# Side-chain requirements of a minibinder against a DUF2795 domain-containing protein

The surface that the binder covers on its target, a DUF2795 domain-containing protein, consists of helices and adjoining loops, where nonpolar side chains lie among polar and acidic ones. All structures and binding effects described here are computed, not measured.

Target sequence: MTASAIPGEPIDLQIADILREVHFPVNKDALVDIAREAGASNEVLSMLDGLPEQDYADVASVTRLIGGNYGPGLGA

The starting design, a 76-residue minibinder, meets this surface with its first two helices and the loop between them.

Starting sequence: SPYLSKSELKLLKFNVNNYEKNKKKYRIGKGTLKFNIRLLKGTKKAAKATKDKKEKKTLKRYYKIFKIIVKKALAQ

Backbone model:
């Protein structure tokens, strides 16, 4: 079970903090490993692990995929 | 749903959508497998417990697809 730990701080901020420290280019397995070492929640790890298997050149290439796949929820 | 948080629901949708976009590029790793099995079980329980007809149908679809994803990861 995973939850956002801080009121008003979404997992997007956690991911942004992790990505700021990454030395690109990287693949998704490297992103997961970096996030795990940073102490990221299991939910964050699973989200990064759910990225397509490809090389990522920069922060924007990652966040674009995460944001684009956050479409409407079940009740949208 | 007491069986899936809003964050977990978004994560479930993210994984299902990425898998459907390109099955060859989508693969979850062994390091998140335990978490994703729990997510799958929570999805089944949420689908069973949900009264809203549209939500129930969507959760059943996510469960079916995410089960395929988890089974593929177990076979790695």
């Amino acid at each position: 079970m995973t939850a956002s730990a801080i009121p008003g701080e979404p997992i997007d901020l956690q991911i942004a903090d992790i990505l700021r420290e990454v030395h690109f280019p990287v693949n998704k397995d490297a992103l997961v490993d970096i996030a795990r070492e940073a102490g990221a929640s299991n939910e964050v790890l699973s989200m990064l692990d759910g990225l397509p298997e490809q090389d990522y050149a920069d922060v924007a290439s990652v966040t674009r995929l995460i944001g684009g796949n956050y479409g409407p929820g079940l009740g949208a | 749903s007491p069986y899936l948080s809003k964050s977990e629901l978004k994560l479930l949708k993210f994984n299902v959508n990425n898998y459907e976009k390109n099955k060859k590029k989508y693969r979850i790793g062994k390091g998140t497998l335990k978490f994703n099995i729990r997510l799958l079980k929570g999805t089944k329980k949420a689908a069973k417990a949900t009264k809203d007809k549209k939500e129930k149908k969507t959760l059943k679809r996510y469960y079916k697809i995410f089960k395929i994803i988890v089974k593929k990861a177990l076979a790695q």

Each variant is compared with the baseline, the best design up to that point, and a change is carried forward only where stated.

## The first helix and the periphery

The first variant changes binder leucine 11 to histidine, in helix 1, where the leucine rests against target Ser46 and Met47. When introduced into this binder, the change is predicted to impair binding severely. No reliable bound arrangement emerges, which suggests that a polar ring substitutes poorly for leucine beside the methionine.

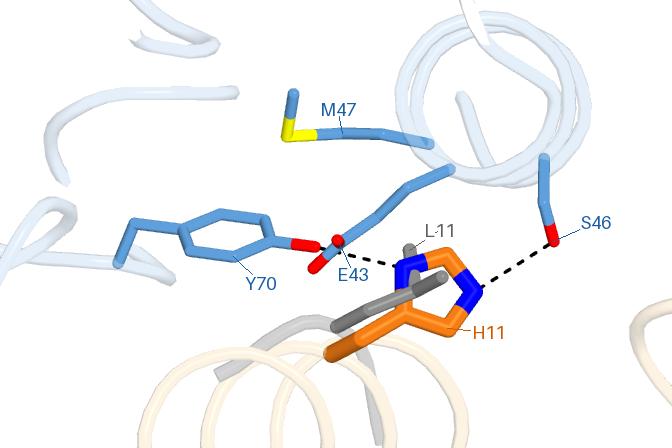
Leucine 11 to histidine, with the old side chain in gray, the new one in orange, and target Glu43, Ser46, Met47 and Tyr70 in blue. Dashes in these pictures mark polar contacts in a single prediction; the discussion ignores those that don't recur across predictions.

Changing lysine 24 to leucine alters a binder loop residue with no lasting target contact. The variant's predicted grip on the target loosens. Leucine makes no steady contact either, so the contacts do not explain the loss.

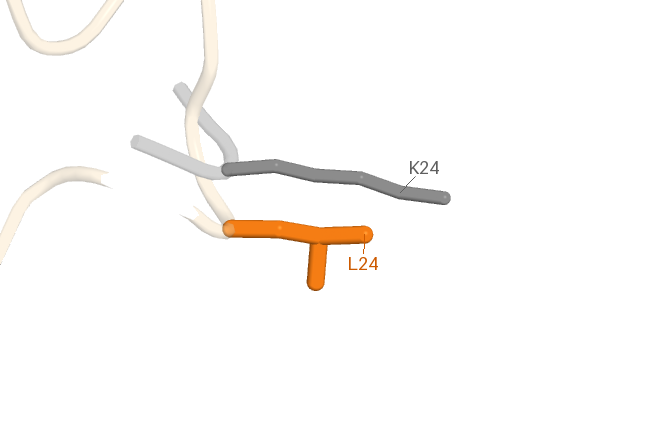
Lysine 24 to leucine, with no target residue close enough to show.

In binder helix 3, tyrosine 62 to asparagine replaces another residue without a steady partner on the target. The change gives a computed affinity that is essentially conserved, and the baseline stays. Asparagine is likewise unengaged, consistent with a position that contributes little to the interface.

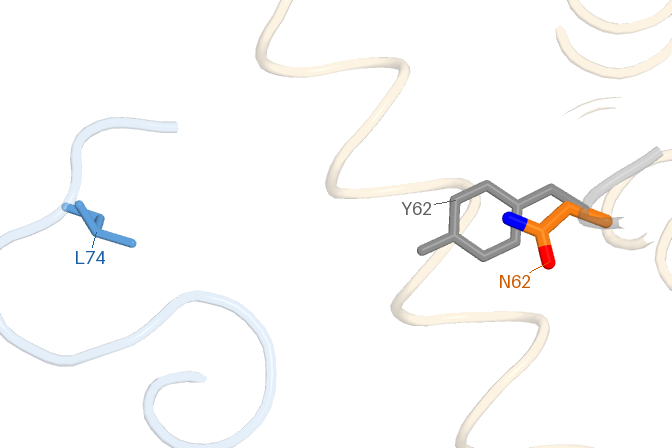
Tyrosine 62 to asparagine, with target Leu74.

## The connecting loop and its flanking helices

The change of isoleucine 28 to aspartate affects a binder loop residue that only grazes target Lys28 and Asp49. The modelled hold on the target becomes far looser. The variant cannot be placed with confidence, perhaps because the new carboxylate repels Asp49 or because isoleucine supports the loop's shape.

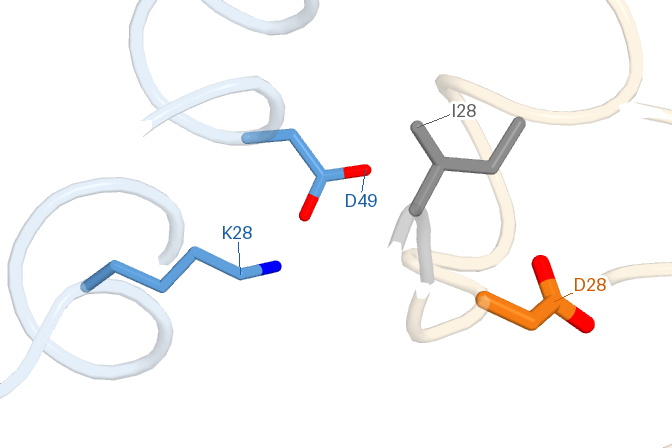
Isoleucine 28 to aspartate, overlaid on the baseline pose, with target Lys28 and Asp49.

Next along the loop, glycine 29 to aspartate adds a side chain where the binder backbone hydrogen-bonds to target Asp49. This change is expected to impair binding greatly. No dependable complex results; an acidic side chain plausibly both crowds and repels the aspartate that glycine lets the backbone approach.

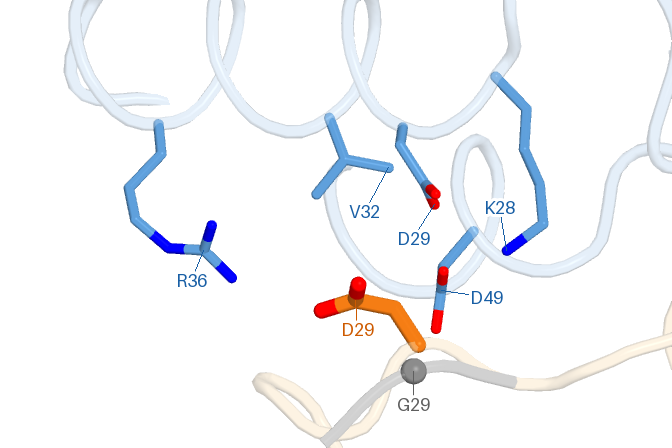
Glycine 29 to aspartate, overlaid on the baseline pose, with target Lys28, Asp29, Val32, Arg36 and Asp49.

In binder helix 2, phenylalanine 35 to arginine removes a ring that lies across target Asn42, Glu43 and Ser46. The predicted grip loosens sharply. The binding mode becomes uncertain. Although arginine could in principle pair with Glu43, this polar patch seems better served by a flat nonpolar ring.

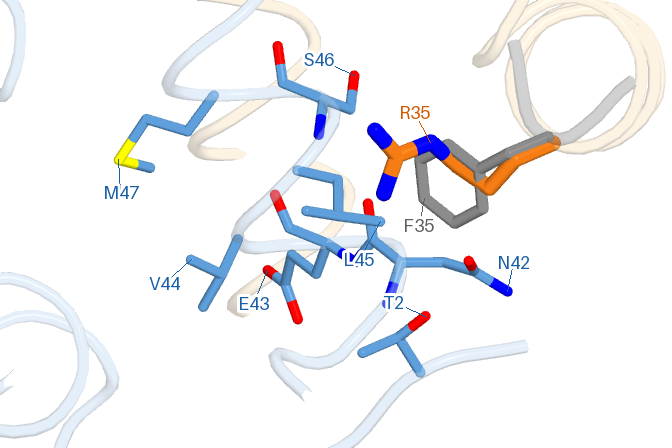
Phenylalanine 35 to arginine, overlaid on the baseline pose, with target residues including Asn42, Glu43 and Ser46.

Phenylalanine 14 to serine shortens a side chain of binder helix 1 that nestles among target Met47, Gly50, Leu51, Ile66 and Asn69. It gives a computed affinity that is badly compromised. No convincing pose remains, probably because a small hydroxyl-bearing group cannot cover this largely hydrophobic site.

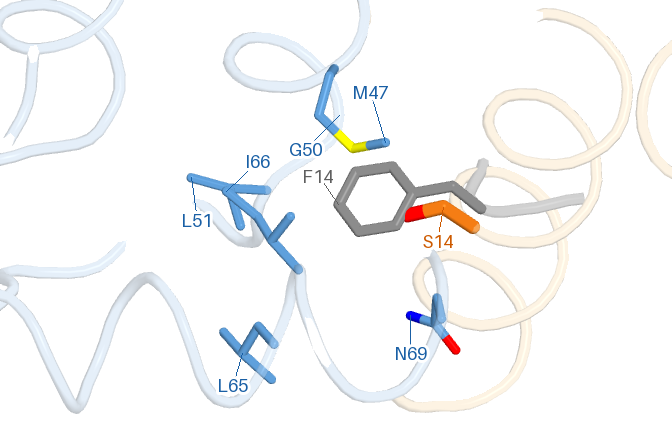
Phenylalanine 14 to serine, with target Met47, Gly50, Leu51, Leu65, Ile66 and Asn69.

In the binder loop, arginine 27 to histidine replaces a residue that lies against target Glu53, forms a salt bridge with it, and hydrogen-bonds through its backbone to target Lys28. The predicted effect is a much looser hold. Histidine keeps the backbone bond and the packing, but offers Glu53 a hydrogen bond in place of the salt bridge. Since histidine is mostly neutral, the missing charge is the likely cause.

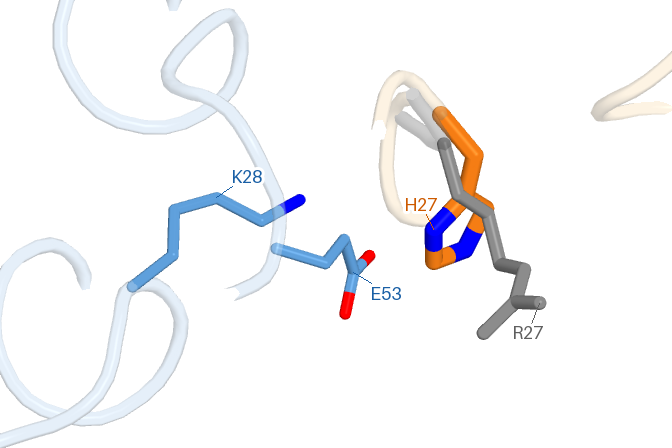
Arginine 27 to histidine, with target Lys28 and Glu53.

## The margin near the target's C-terminal tail

Threonine 58 to isoleucine falls in binder helix 3, where threonine has no persistent target contact. Introduced into this binder, the change improves predicted binding, and the variant becomes the baseline. Isoleucine has no steady contact either, and binder Lys25 ceases to rest on target Pro52. The contacts do not account for the gain, which might arise within the binder's own fold.

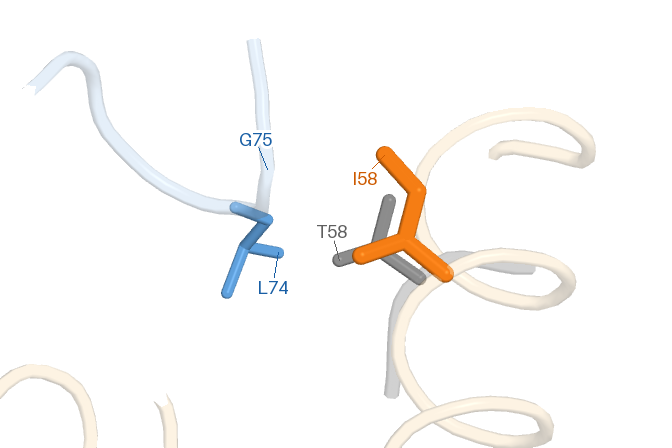
Threonine 58 to isoleucine, with target Leu74 and Gly75.

Leucine 9 to glycine removes a side chain of binder helix 1 that does not steadily touch the target. The modelled grip loosens. Glycine gains no contact itself, although binder Phe14 now meets target Tyr70, and binder Asn18 and Lys21 hydrogen-bond to target Asn69. Glycine's tendency to destabilize helices may outweigh these additions.

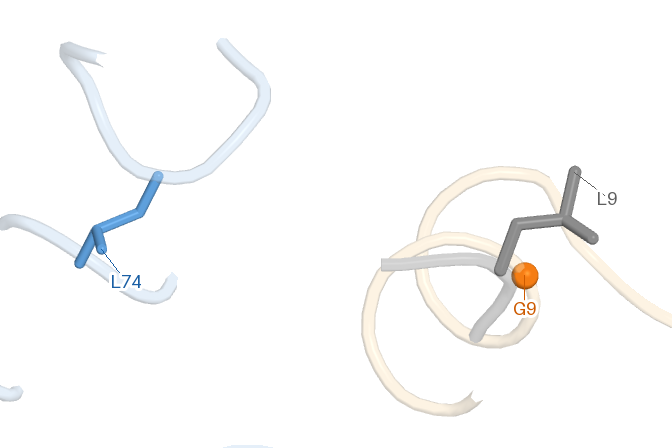
Leucine 9 to glycine, with target Leu74.

Isoleucine 58 to tryptophan enlarges the recently adopted binder residue, which has no stable target partner. The expected affinity is compromised. Tryptophan also lacks a partner; elsewhere, binder Lys25 regains target Pro52, while binder Ser7 loses a hydrogen bond to target Glu43. Hydrophobicity alone therefore seems insufficient at position 58, where size or shape may also matter.

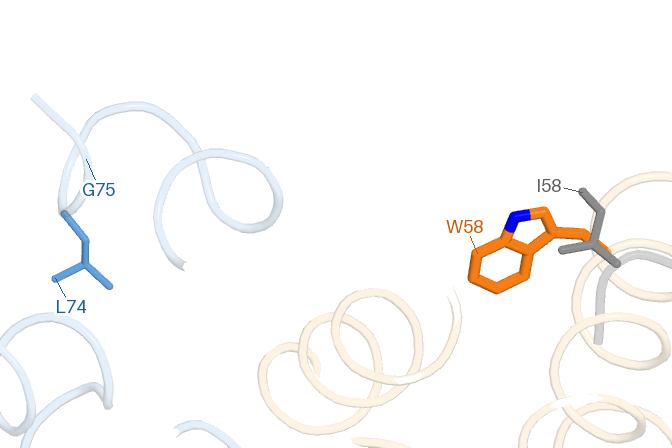
Isoleucine 58 to tryptophan, with target Leu74 and Gly75.

## The helical faces and the loop edge

Phenylalanine 35 to glutamine puts an amide in place of the binder ring covering target Asn42, Glu43 and Ser46. The computed hold is far looser. No well-defined complex is obtained, suggesting that the capacity to hydrogen-bond with these polar residues does not replace the ring's broad contact.

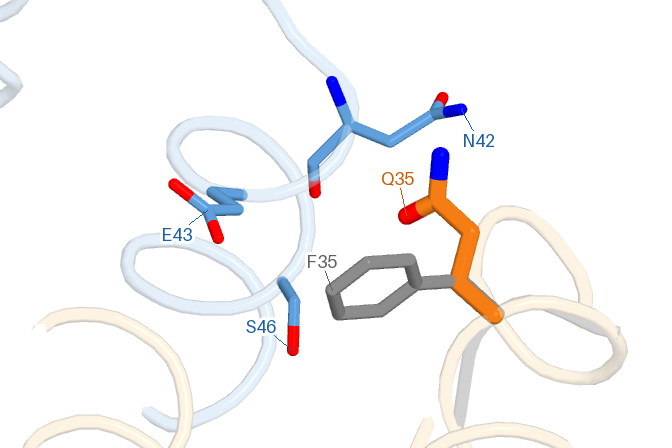
Phenylalanine 35 to glutamine, overlaid on the baseline pose, with target Asn42, Glu43 and Ser46.

Phenylalanine 14 to glutamine makes the same exchange where the binder meets target Met47, Gly50, Leu51 and Ile66. The change is predicted to impair binding severely. The variant has no trustworthy placement. Glutamine is longer than serine yet also fares badly, so this site probably needs nonpolar surface as well as reach.

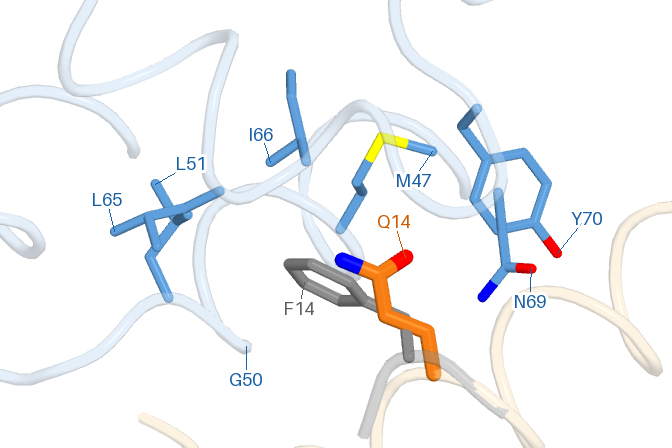
Phenylalanine 14 to glutamine, with target residues including Met47, Gly50, Leu51 and Ile66.

In binder helix 1, lysine 10 to alanine trims a residue that, in the current baseline, forms a salt bridge with target Asp12 and leans on target Met47 and Tyr70. The predicted grip loosens. Alanine keeps none of these contacts, and renewed packing of binder Lys25 on target Pro52 apparently does not make up for the lost charge and length.

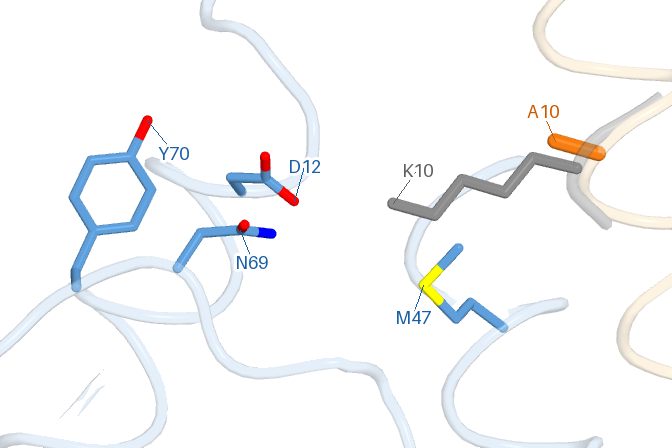
Lysine 10 to alanine, with target Asp12, Met47, Asn69 and Tyr70.

Phenylalanine 35 to leucine exchanges the binder's aromatic contact with target Asn42, Glu43 and Ser46 for an aliphatic side chain. It gives a modelled affinity that is heavily compromised. The bound arrangement is again unresolved. Taken with arginine and glutamine, leucine suggests that the ring's size and flatness matter beyond its hydrophobicity.

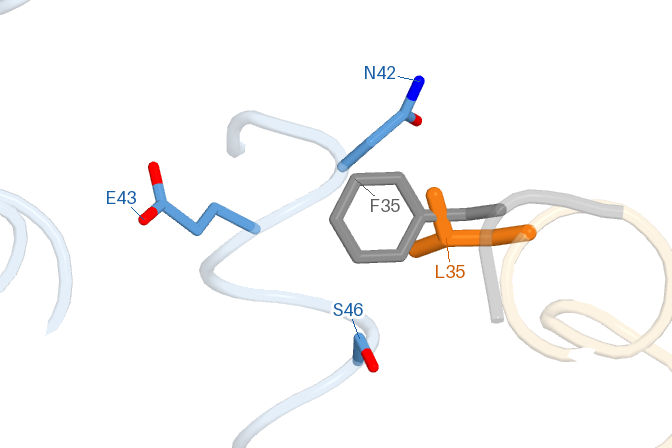
Phenylalanine 35 to leucine, with target Asn42, Glu43 and Ser46.

Lysine 25 to leucine alters a binder loop residue joined to target Glu53 by a hydrogen bond between their backbones. The expected effect is a much looser hold. Leucine retains that bond and adds packing against target Pro52, while binder Phe14 loses touch with target Leu51. These shifts hardly explain so large a loss, though removing a positive charge near Glu53 may contribute.

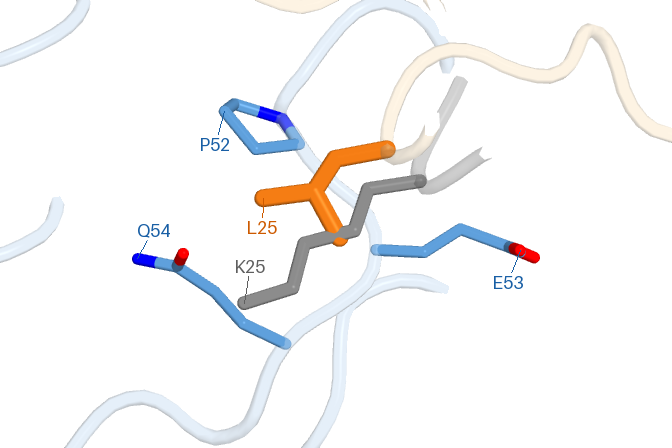
Lysine 25 to leucine, with target Pro52, Glu53 and Gln54.

## The first helix along target Ser46 and Met47

Leucine 11 to lysine introduces a charge where the binder sits against target Ser46 and Met47. In this binder, the change greatly impairs predicted binding. As with histidine, no credible pose is found, plausibly because burying a polar group against methionine costs hydration and returns little.

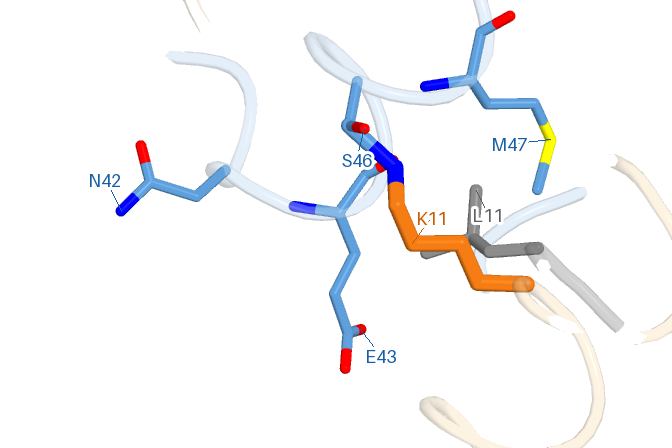
Leucine 11 to lysine, with target Asn42, Glu43, Ser46 and Met47.

Lysine 10 to arginine changes the binder residue that pairs with target Asp12 and touches target Met47 and Tyr70. The variant's computed grip tightens greatly, and it becomes the baseline. Arginine no longer rests on Tyr70 but keeps the Asp12 and Met47 contacts, adding a salt bridge to target Glu9 and a hydrogen bond to the backbone of target Gly67. Its broad guanidinium group probably engages more acceptors at once than lysine's amine can.

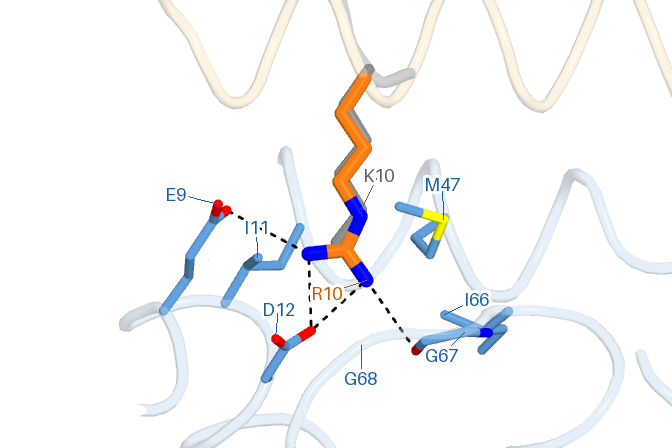
Lysine 10 to arginine, with target residues including Glu9, Asp12, Met47 and Gly67.

Asparagine 15 to histidine replaces a residue of binder helix 1 that only brushes target Ser46 and Gly50. The predicted affinity is improved, and the change is kept. Histidine hydrogen-bonds to both the backbone and the side chain of Ser46, presumably because its ring reaches farther than the amide. The gain comes even though binder Arg10 loses its salt bridge to target Glu9.

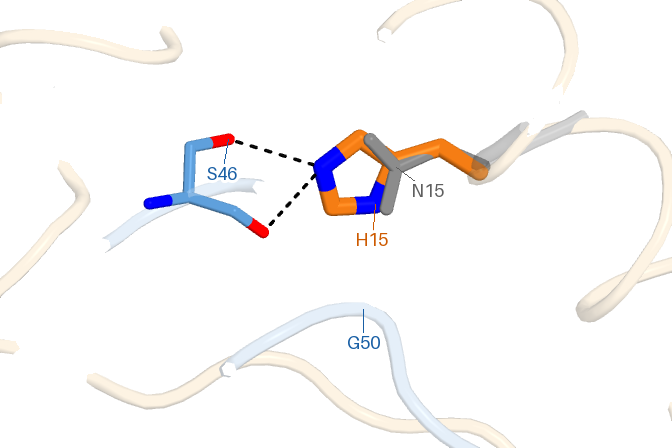
Asparagine 15 to histidine, with target Ser46 and Gly50.

## The interface as a whole

The best design carries three changes: lysine 10 to arginine, asparagine 15 to histidine and threonine 58 to isoleucine. It is predicted to bind far better than the starting design, and its interface is modelled with confidence.

Final sequence: SPYLSKSELRLLKFHVNNYEKNKKKYRIGKGTLKFNIRLLKGTKKAAKATKDKKEKKILKRYYKIFKIIVKKALAQ

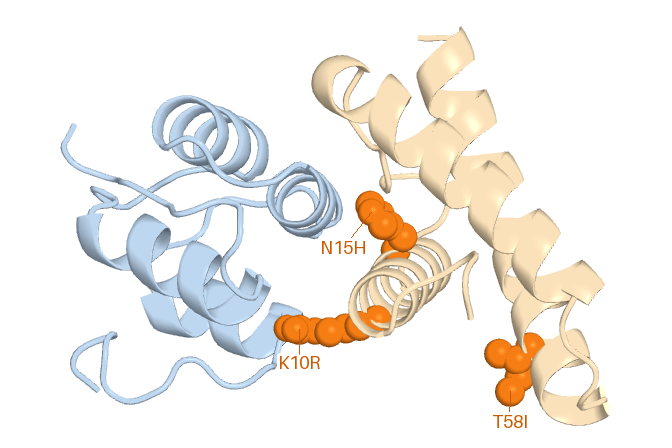
The final complex, with the target in pale blue, the binder in pale orange and the side chains that differ from the start as orange spheres.

Against this target, the predictions favor a nonpolar center: binder Leu11 against target Met47, binder Phe14 among target Met47, Gly50, Leu51 and Ile66, and the aromatic ring of binder Phe35 across target Asn42, Glu43 and Ser46. Around it, they favor arginine at binder positions 10 and 27, the former paired with target Asp12 and the latter with target Asp29 and Glu53, and histidine at binder position 15 to hydrogen-bond with target Ser46. The binder loop does best retaining Ile28 and Gly29 beside target Asp49. Away from steady contact, isoleucine is preferred to threonine or tryptophan at binder position 58.

The binder changes that the predictions disfavor are polar replacements at positions 11 and 14, loss of the ring at 35, alanine at 10, histidine at 27, aspartate at 28 or 29, leucine in place of the loop lysines at 24 and 25, and glycine at position 9 of the first helix.